User: The target is a bacterial CMP/dCMP-type deaminase domain-containing protein: MMPTLNQFSVMLPSWIEKQVDFDATYSSDSQKLQLAIDLSGWNVDNESGGPFGAAVFDDGSGQLIAVGVNRAVPELCSTAHAEIMAVSLAQKRLQLYRLDLARDRRFILASSAQPCSMCFGALLWSGISRLIYGADRDQVMRIGGFEEGPLPENWQAECEKRRILVEEPFLQKEACEVLKRYNLKNGIVY

The starting design is a 66-residue minibinder: SLTPIEQLAILARELKDSTGAARKAAYDKVEQFVLDNDIGYYERKELKKKHGLDLQEEVKKYLASQ

In silico complex, binder last:
């Protein structure tokens, strides 16, 4: 048994530096969400974690702030979901514990999949103003076999009470193809 | 006519039993079938249960040989 630790860290995979152009502008919701889906697919192809990707953008300018992919198994950290990675890295980059503390800026989270119950909870405190996503909860569970946990009956309304606009899902076919490839390629279901 | 699981079993068996260029073609058919149909976690488990085929293991063997 290892000794008691006073810190931990989780790292994005090294391929992110080569695959992601942090200077690019993502002007449309489709471009933003496609990046999250691409991240999920690259994570599968590189065998660097589960089939989930996310990114945080400045909603107005389209500037990419941070990305995330699932790192739960490789980093031995069940909370290292793509959304949590992306939001946490965005907060660190901007030096804000809530993104809505940034004056005159609004931030959008793009996720390849509907947030699970843990990531939904994290979203409520994140300071994100808008959520776009690909695969819905039923698609993730049915295709991927993943446990998504309990959600409020109207989780979208809970987000909207906190000024988080949840858009209808789109690019669902593209997002689900990543889940199918993950399942085919010996993906670990956690 | 064949159910999707029966069709998948034929393709997975072909992947398992093929070598060389035929094995690449068999893998491509499996991948395309998975993408074109609703083949996911539960279908893979059913394939193993009903037909004794471990699709992930066969895919792993193929990819490792490339």
């Amino acid at each position: 048994m290892m000794p008691t630790l006073n810190q931990f860290s989780v790292m994005l995979p090294s391929w992110i530096e080569k695959q992601v152009d942090f200077d690019a502008t993502y002007s449309s919701d489709s471009q933003k969400l496609q990046l999250a889906i691409d991240l999920s697919g690259w994570n599968v192809d590189n065998e660097s974690g589960g089939p989930f990707g996310a990114a945080v953008f400045d909603d107005g300018s389209g500037q990419l702030i941070a990305v995330g992919v699932n790192r739960a198994v490789p980093e031995l950290c069940s909370t290292a979901h793509a959304e949590i990675m992306a939001v946490s890295l965005a907060q660190k980059r901007l030096q804000l514990y809530r993104l809505d503390l940034a004056r005159d800026r609004r931030f959008i989270l793009a996720s390849s999949a509907q947030p699970c119950s843990m990531c939904f909870g994290a979203l409520l405190w994140s300071g994100i103003s808008r959520l776009i996503y690909g695969a819905d909860r039923d698609q993730v569970m049915r295709i991927g076999g993943f446990e998504e946990g309990p959600l409020p009956e109207n989780w979208q309304a809970e987000c909207e009470k906190r000024r988080i606009l949840v858009e209808e899902p789109f690019l669902q076919k593209e997002a689900c193809e990543v889940l199918k490839r993950y399942n085919l390629k010996n993906g670990i279901v956690y | 006519s064949l159910t999707p699981i029966e069709q998948l079993a034929i393709l997975a068996r072909e992947l398992k039993d093929s070598t060389g260029a035929a094995r690449k073609a068999a893998y491509d058919k499996v991948e395309q079938f998975v993408l074109d149909n609703d083949i996911g976690y539960y279908e893979r488990k059913e394939l193993k249960k009903k037909h004794g085929l471990d699709l992930q293991e066969e895919v792993k063997k193929y990819l490792a040989s490339q």

Where do they meet?

Expert: All structures and binding effects here are computed, not measured. The site spans target Met141 to Gly145 and Glu177 to Asn186, both mostly helical. Binder Glu31, Leu55 and Val59 surround target Leu184, while binder Gly40, Arg44 and Gln56 hydrogen-bond to target Asn183. Each step alters the baseline, the best binder so far.

User: What does Tyr41 to Gln do?

Expert: It is predicted to bind worse. In helix 3, Tyr41 shares a backbone hydrogen bond with target Ile143 and rests against Gly144, Gly145 and Val189. The variant has no reliable pose, so lost ring packing is only a possible cause.

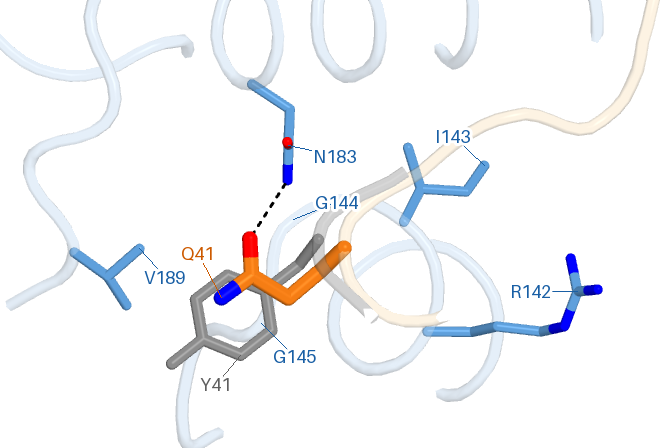
Tyr41 to Gln, with the old side chain gray, the new one orange, and target residues including Ile143, Gly145 and Val189 blue. Dashes in these pictures mark polar contacts in a single prediction; the text goes by what most predictions agree on, which may be fewer bonds.

User: And Tyr41 to Lys, Leu55 to Ile and Gln56 to Asn?

Expert: The calculation strongly disfavors them. They remove the same ring and alter helix 4 contacts with target Leu184, Asn183 and Asn186. No dependable structure emerges to apportion blame.

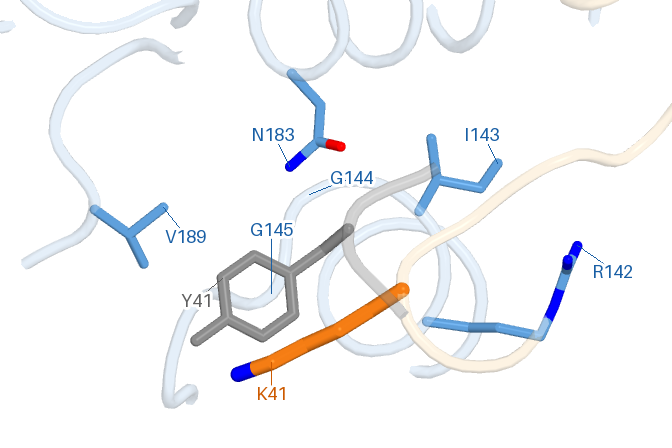
Tyr41 to Lys near target Ile143, Gly144 and Gly145.

User: What about Tyr42 to Pro?

Expert: It is predicted to destabilize the complex. Tyr42, early in helix 3, lies against target Arg142. Proline may give up that contact, though the variant's placement is uncertain.

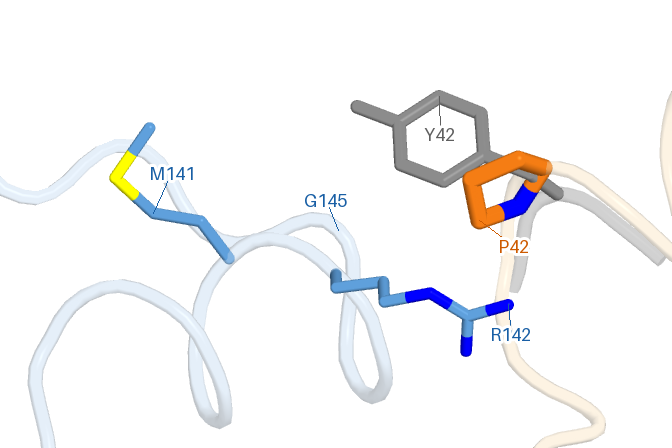
Tyr42 to Pro beside target Arg142.

User: Gly40 to Tyr?

Expert: This substitution is disfavored by the calculation. The backbone of Gly40 hydrogen-bonds to target Asn183. This binder loop may need glycine's small size or flexibility, but there is no trustworthy pose to check.

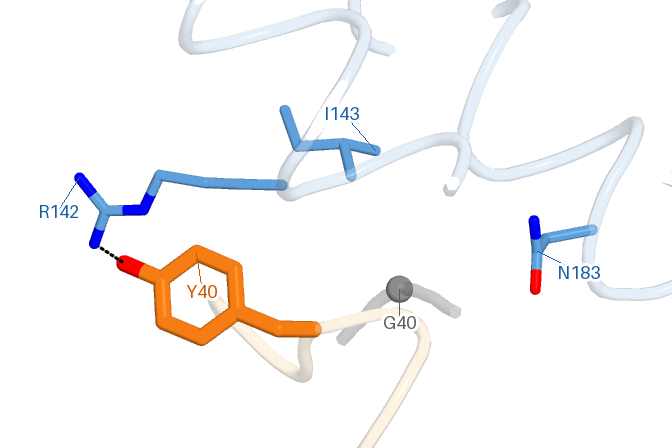
Gly40 to Tyr near target Arg142, Ile143 and Asn183.

User: Gly40 to Thr, Gln56 to Met and Val59 to Thr?

Expert: Predicted binding is far worse. Two binder residues that hydrogen-bond to target Asn183 change, and a polar hydroxyl replaces a methyl on the valine touching target Leu184. Any could matter, as the new geometry is unresolved.

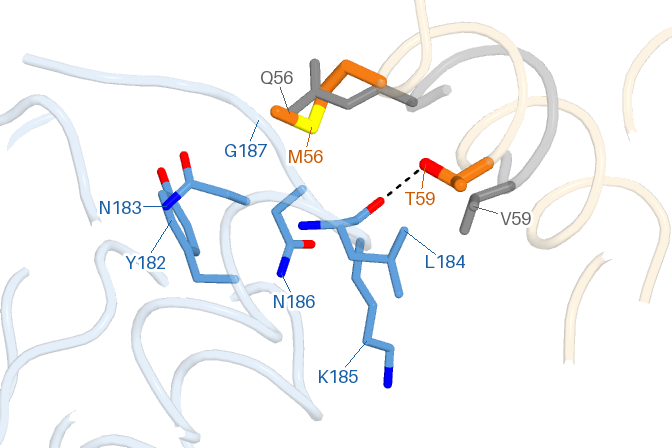
Gln56 to Met and Val59 to Thr near target Asn183, Leu184 and Asn186.

User: How does Arg44 to Tyr fare?

Expert: It is predicted to bind better and becomes the baseline. In helix 3, Arg44 touches and hydrogen-bonds to target Asn183. Tyrosine drops that bond but lies against both Asn183 and Leu184, suggesting that covering the nonpolar leucine with a ring repays the loss.

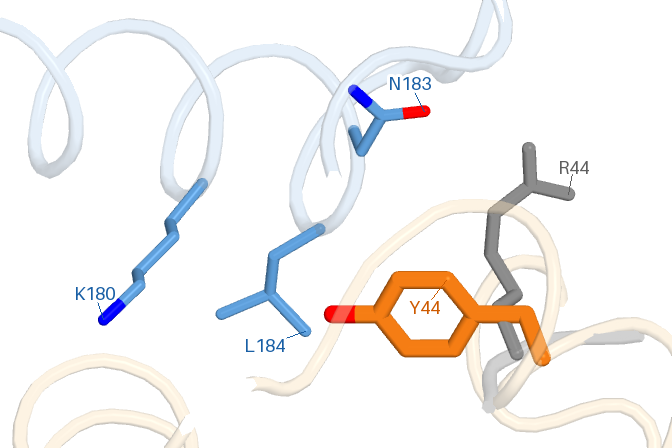
Arg44 to Tyr beside target Asn183 and Leu184.

User: Tyr41 to Gln, Leu55 to Phe and Val59 to Tyr?

Expert: This step is strongly disfavored by the calculation. Val59 contacts target Leu184 and Leu55 grazes it, so two rings could crowd that spot while Tyr41's packing against the target glycines is disturbed. The variant cannot be placed reliably.

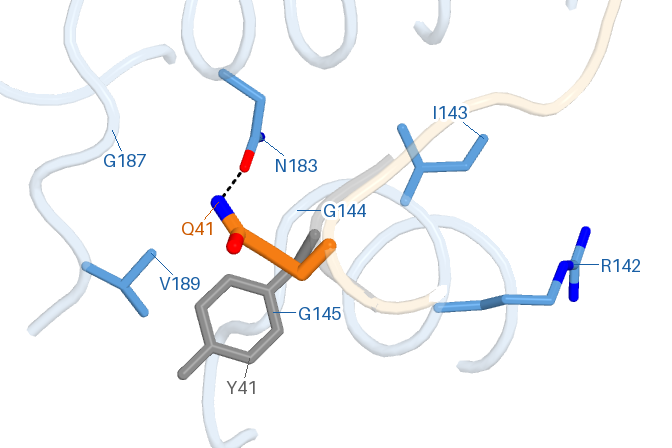
Tyr41 to Gln near target Ile143, Gly144 and Gly145.

User: Gln56 to Met alone?

Expert: It is predicted to bind worse. Gln56 hydrogen-bonds to the backbone of target Asn183, whereas methionine only brushes that residue. The position appears to need a hydrogen-bonding side chain.

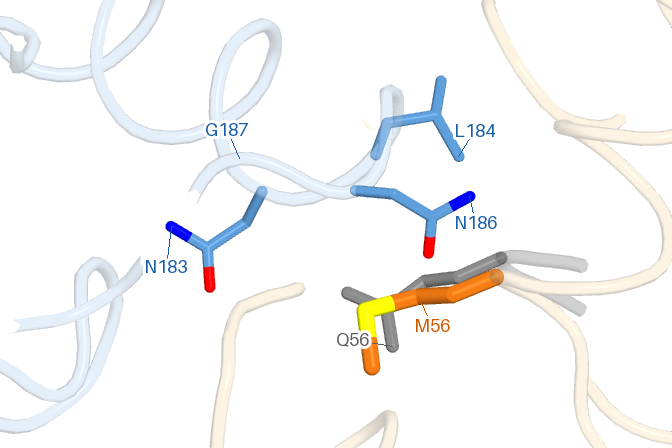
Gln56 to Met beside target Asn183.

User: Tyr44 to Lys?

Expert: The calculation disfavors it. Lysine still touches target Asn183 and gains a hydrogen bond to its backbone, but binder Gln56 loses its own. The contact with target Leu184 also goes, supporting the idea that tyrosine's packing matters.

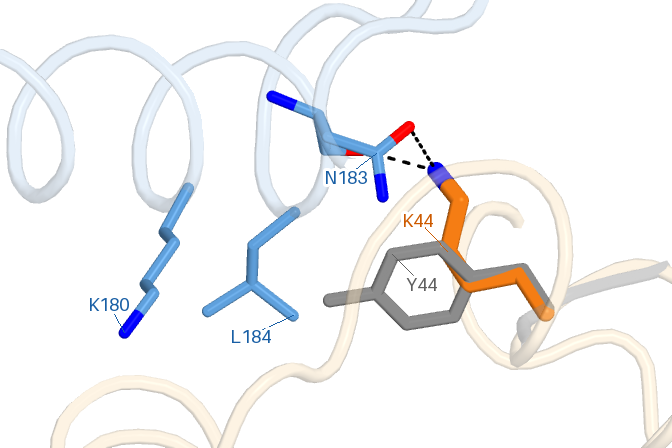
Tyr44 to Lys near target Asn183 and Leu184.

User: Tyr41 to Gln with Gln56 to Arg?

Expert: The pair is predicted to stabilize the complex, and both join the baseline. Gln41 shifts the backbone pairing from target Ile143 to Arg142, still touches Gly145, and hydrogen-bonds to Asn183 and the Ile143 backbone. Arg56 also hydrogen-bonds to target Asn183, and its longer chain lies along Asn183, Leu184 and Asn186. Meanwhile, binder Tyr42 leaves target Arg142, and binder Tyr44 leaves target Asn183.

Gln41 alone is disfavored in the starting design, so its value may depend on Tyr44 or Arg56, or Arg56 may supply the gain.

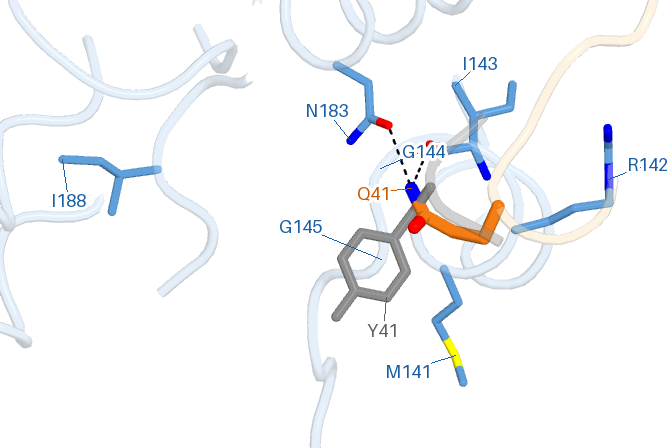
Tyr41 to Gln among target Arg142, Ile143, Gly145 and Asn183.

User: Val34 to Leu and Ile39 to Val?

Expert: They are predicted to bind far worse. Val34 in helix 2 meets target Leu184, while loop residue Ile39 skims target Ile143 and Lys180. Even conservative size changes may upset a close fit, although no clear pose shows how.

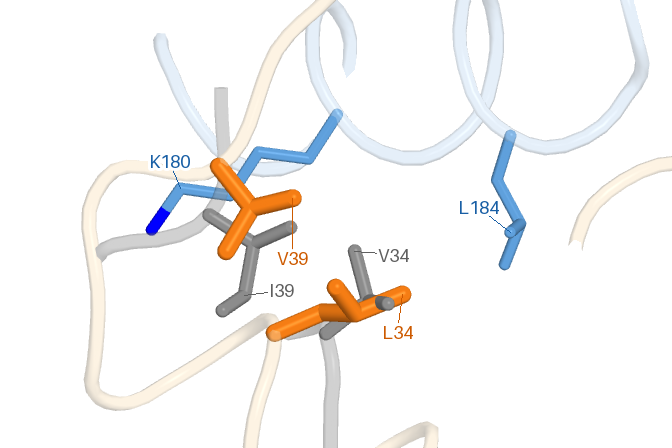
Val34 to Leu and Ile39 to Val near target Lys180 and Leu184.

User: Tyr27 to Lys, Glu31 to Arg and Asn37 to Arg?

Expert: The calculation heavily disfavors this set and leaves its placement uncertain. The original residues contact target Lys185 (lightly), Leu184 and Lys180, respectively. Added positive charge could be repelled by this already basic target helix.

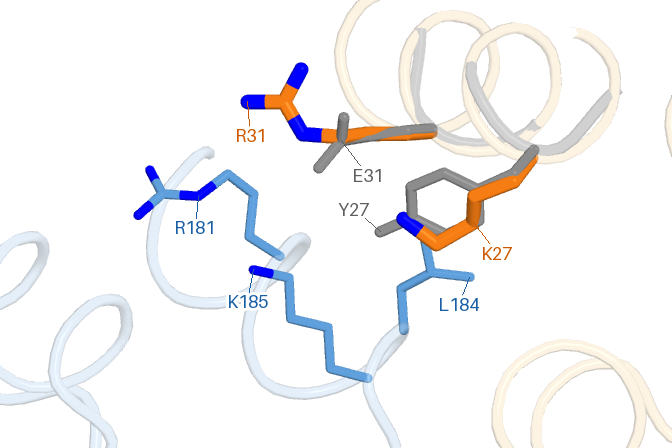
Glu31 to Arg and Tyr27 to Lys, overlaid on the earlier design's pose, near target Arg181, Leu184 and Lys185.

User: Glu31 to Arg, Leu55 to Val and Leu63 to Phe?

Expert: They are predicted to destabilize the complex greatly. Glu31 and Leu55 both sit against target Leu184, but Arg31 only grazes it and Arg181, and the shorter Val55 loses steady contact. Phe63 touches target Lys185 as leucine does. Binder Gln41 also loses its bond to target Ile143. Poorer coverage of Leu184 plausibly contributes.

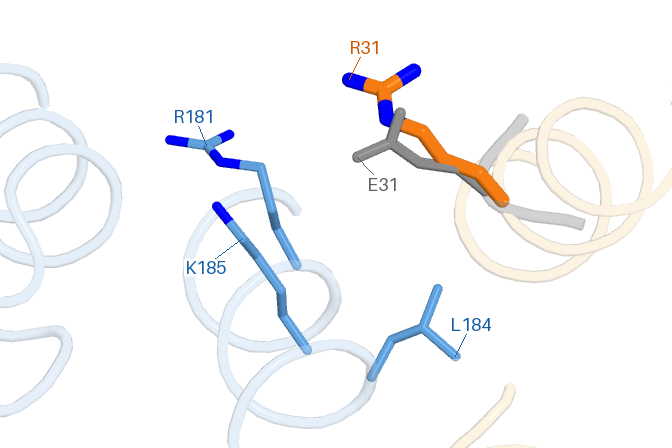
Glu31 to Arg near target Arg181 and Leu184.

User: Tyr27 to Asp, Tyr44 to Lys and Leu55 to Thr?

Expert: Much worse binding is predicted, with no settled pose. Tyr27 only skims target Lys185, but Tyr44 and Leu55 both contact target Leu184, which their more polar replacements probably suit poorly.

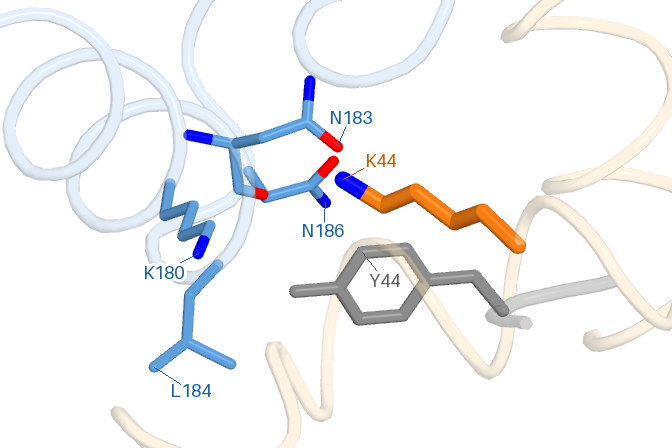
Tyr44 to Lys, overlaid on the earlier design's pose, near target Asn183 and Leu184.

User: Val30 to Tyr and Glu31 to Tyr?

Expert: The pair is strongly disfavored by the calculation. Both helix 2 positions already touch target Leu184, and two large rings may not fit. Without a credible pose, crowding remains a guess.

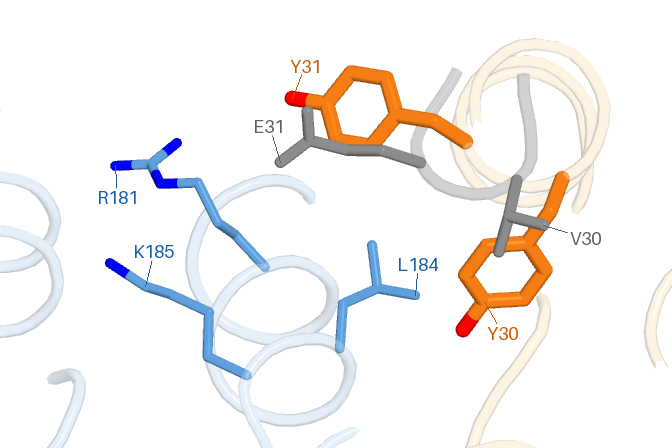
Val30 to Tyr and Glu31 to Tyr near target Arg181, Leu184 and Lys185.

User: Arg13 to Lys, Tyr42 to Pro and Lys49 to Glu?

Expert: This step is favored by the calculation, and all three carry forward. None of the old residues holds a steady target contact, and of the new ones only Pro42 brushes target Arg142. Elsewhere, binder Glu43 gains a salt bridge to Arg142, and binder Val34 meets target Lys180.

Proline often suits a helix's first turn, and Tyr42 now has no contact to lose, unlike in the starting design. That may explain the different outcome, but no single substitution can take the credit.

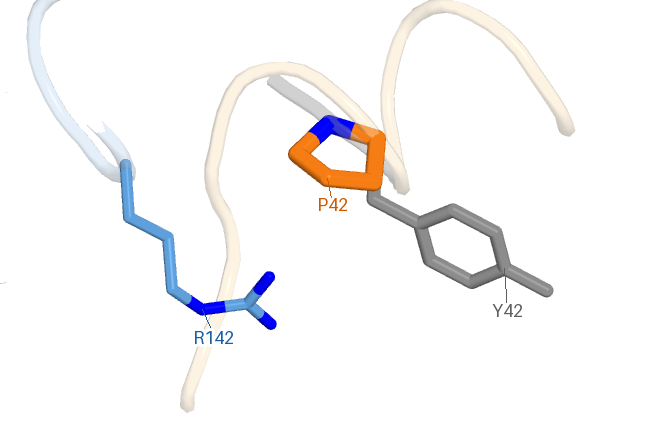
Tyr42 to Pro beside target Arg142.

User: Leu15 to Phe and Glu58 to Gln?

Expert: They are predicted to bind better and enter the baseline. Neither position, in helices 1 and 4 respectively, steadily touches the target before or after. Binder Lys60 gains contact with target Asn186, but the contacts do not reveal why.

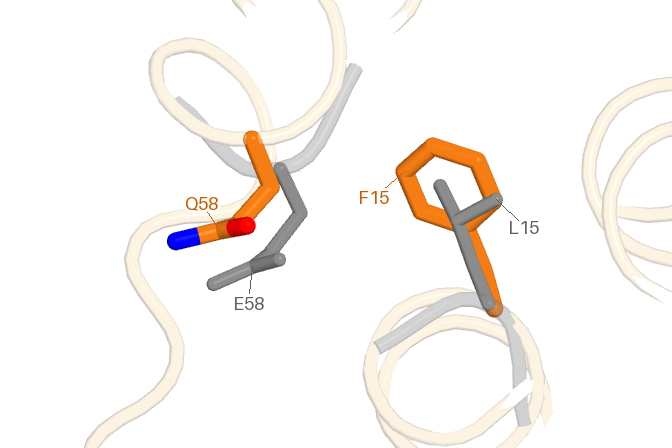
Leu15 to Phe and Glu58 to Gln, with no target residue close enough to draw.

User: Which design is best overall?

Expert: This last baseline, predicted to bind far better than the start and with a confidently modelled interface: SLTPIEQLAILAKEFKDSTGAARKAAYDKVEQFVLDNDIGQPEYKELKEKHGLDLREQVKKYLASQ

It carries Lys13, Phe15, Gln41, Pro42, Tyr44, Glu49, Arg56 and Gln58.

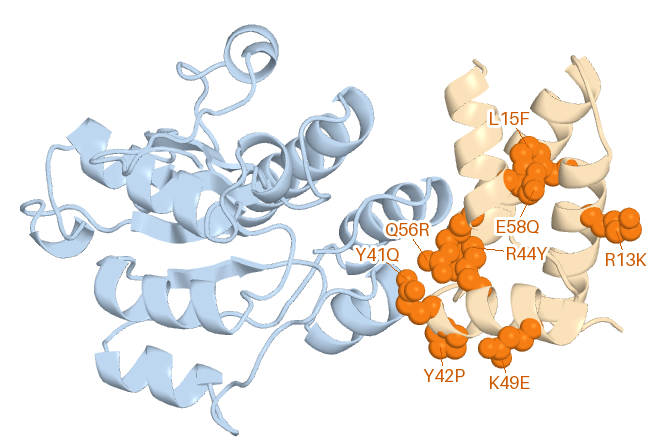
The final complex, with the target pale blue, the binder pale orange, and side chains that differ from the start as orange spheres.

User: What does this target want from a binder?

Expert: The predictions favor a fitted, largely nonpolar cradle for target Leu184, formed by binder Val30, Glu31, Leu55, Val59 and the ring of Tyr44. They also favor hydrogen-bonding side chains around target Asn183, supplied together by binder Gln41 and Arg56, with Gln41 also engaging the backbone of target Arg142 and Ile143. In the final model, acidic binder Asp38 and Glu43 pair with target Arg142, while the backbones of binder Leu35 and Asn37 hold target Lys180.

The predictions argue for keeping binder Gly40 and avoiding lysine at 44 or methionine at 56. Less certainly, since those substitutions come in groups, they discourage enlarging or shrinking the aliphatic residues around target Leu184, making them polar, or adding positive charge opposite target Lys180, Arg181 and Lys185.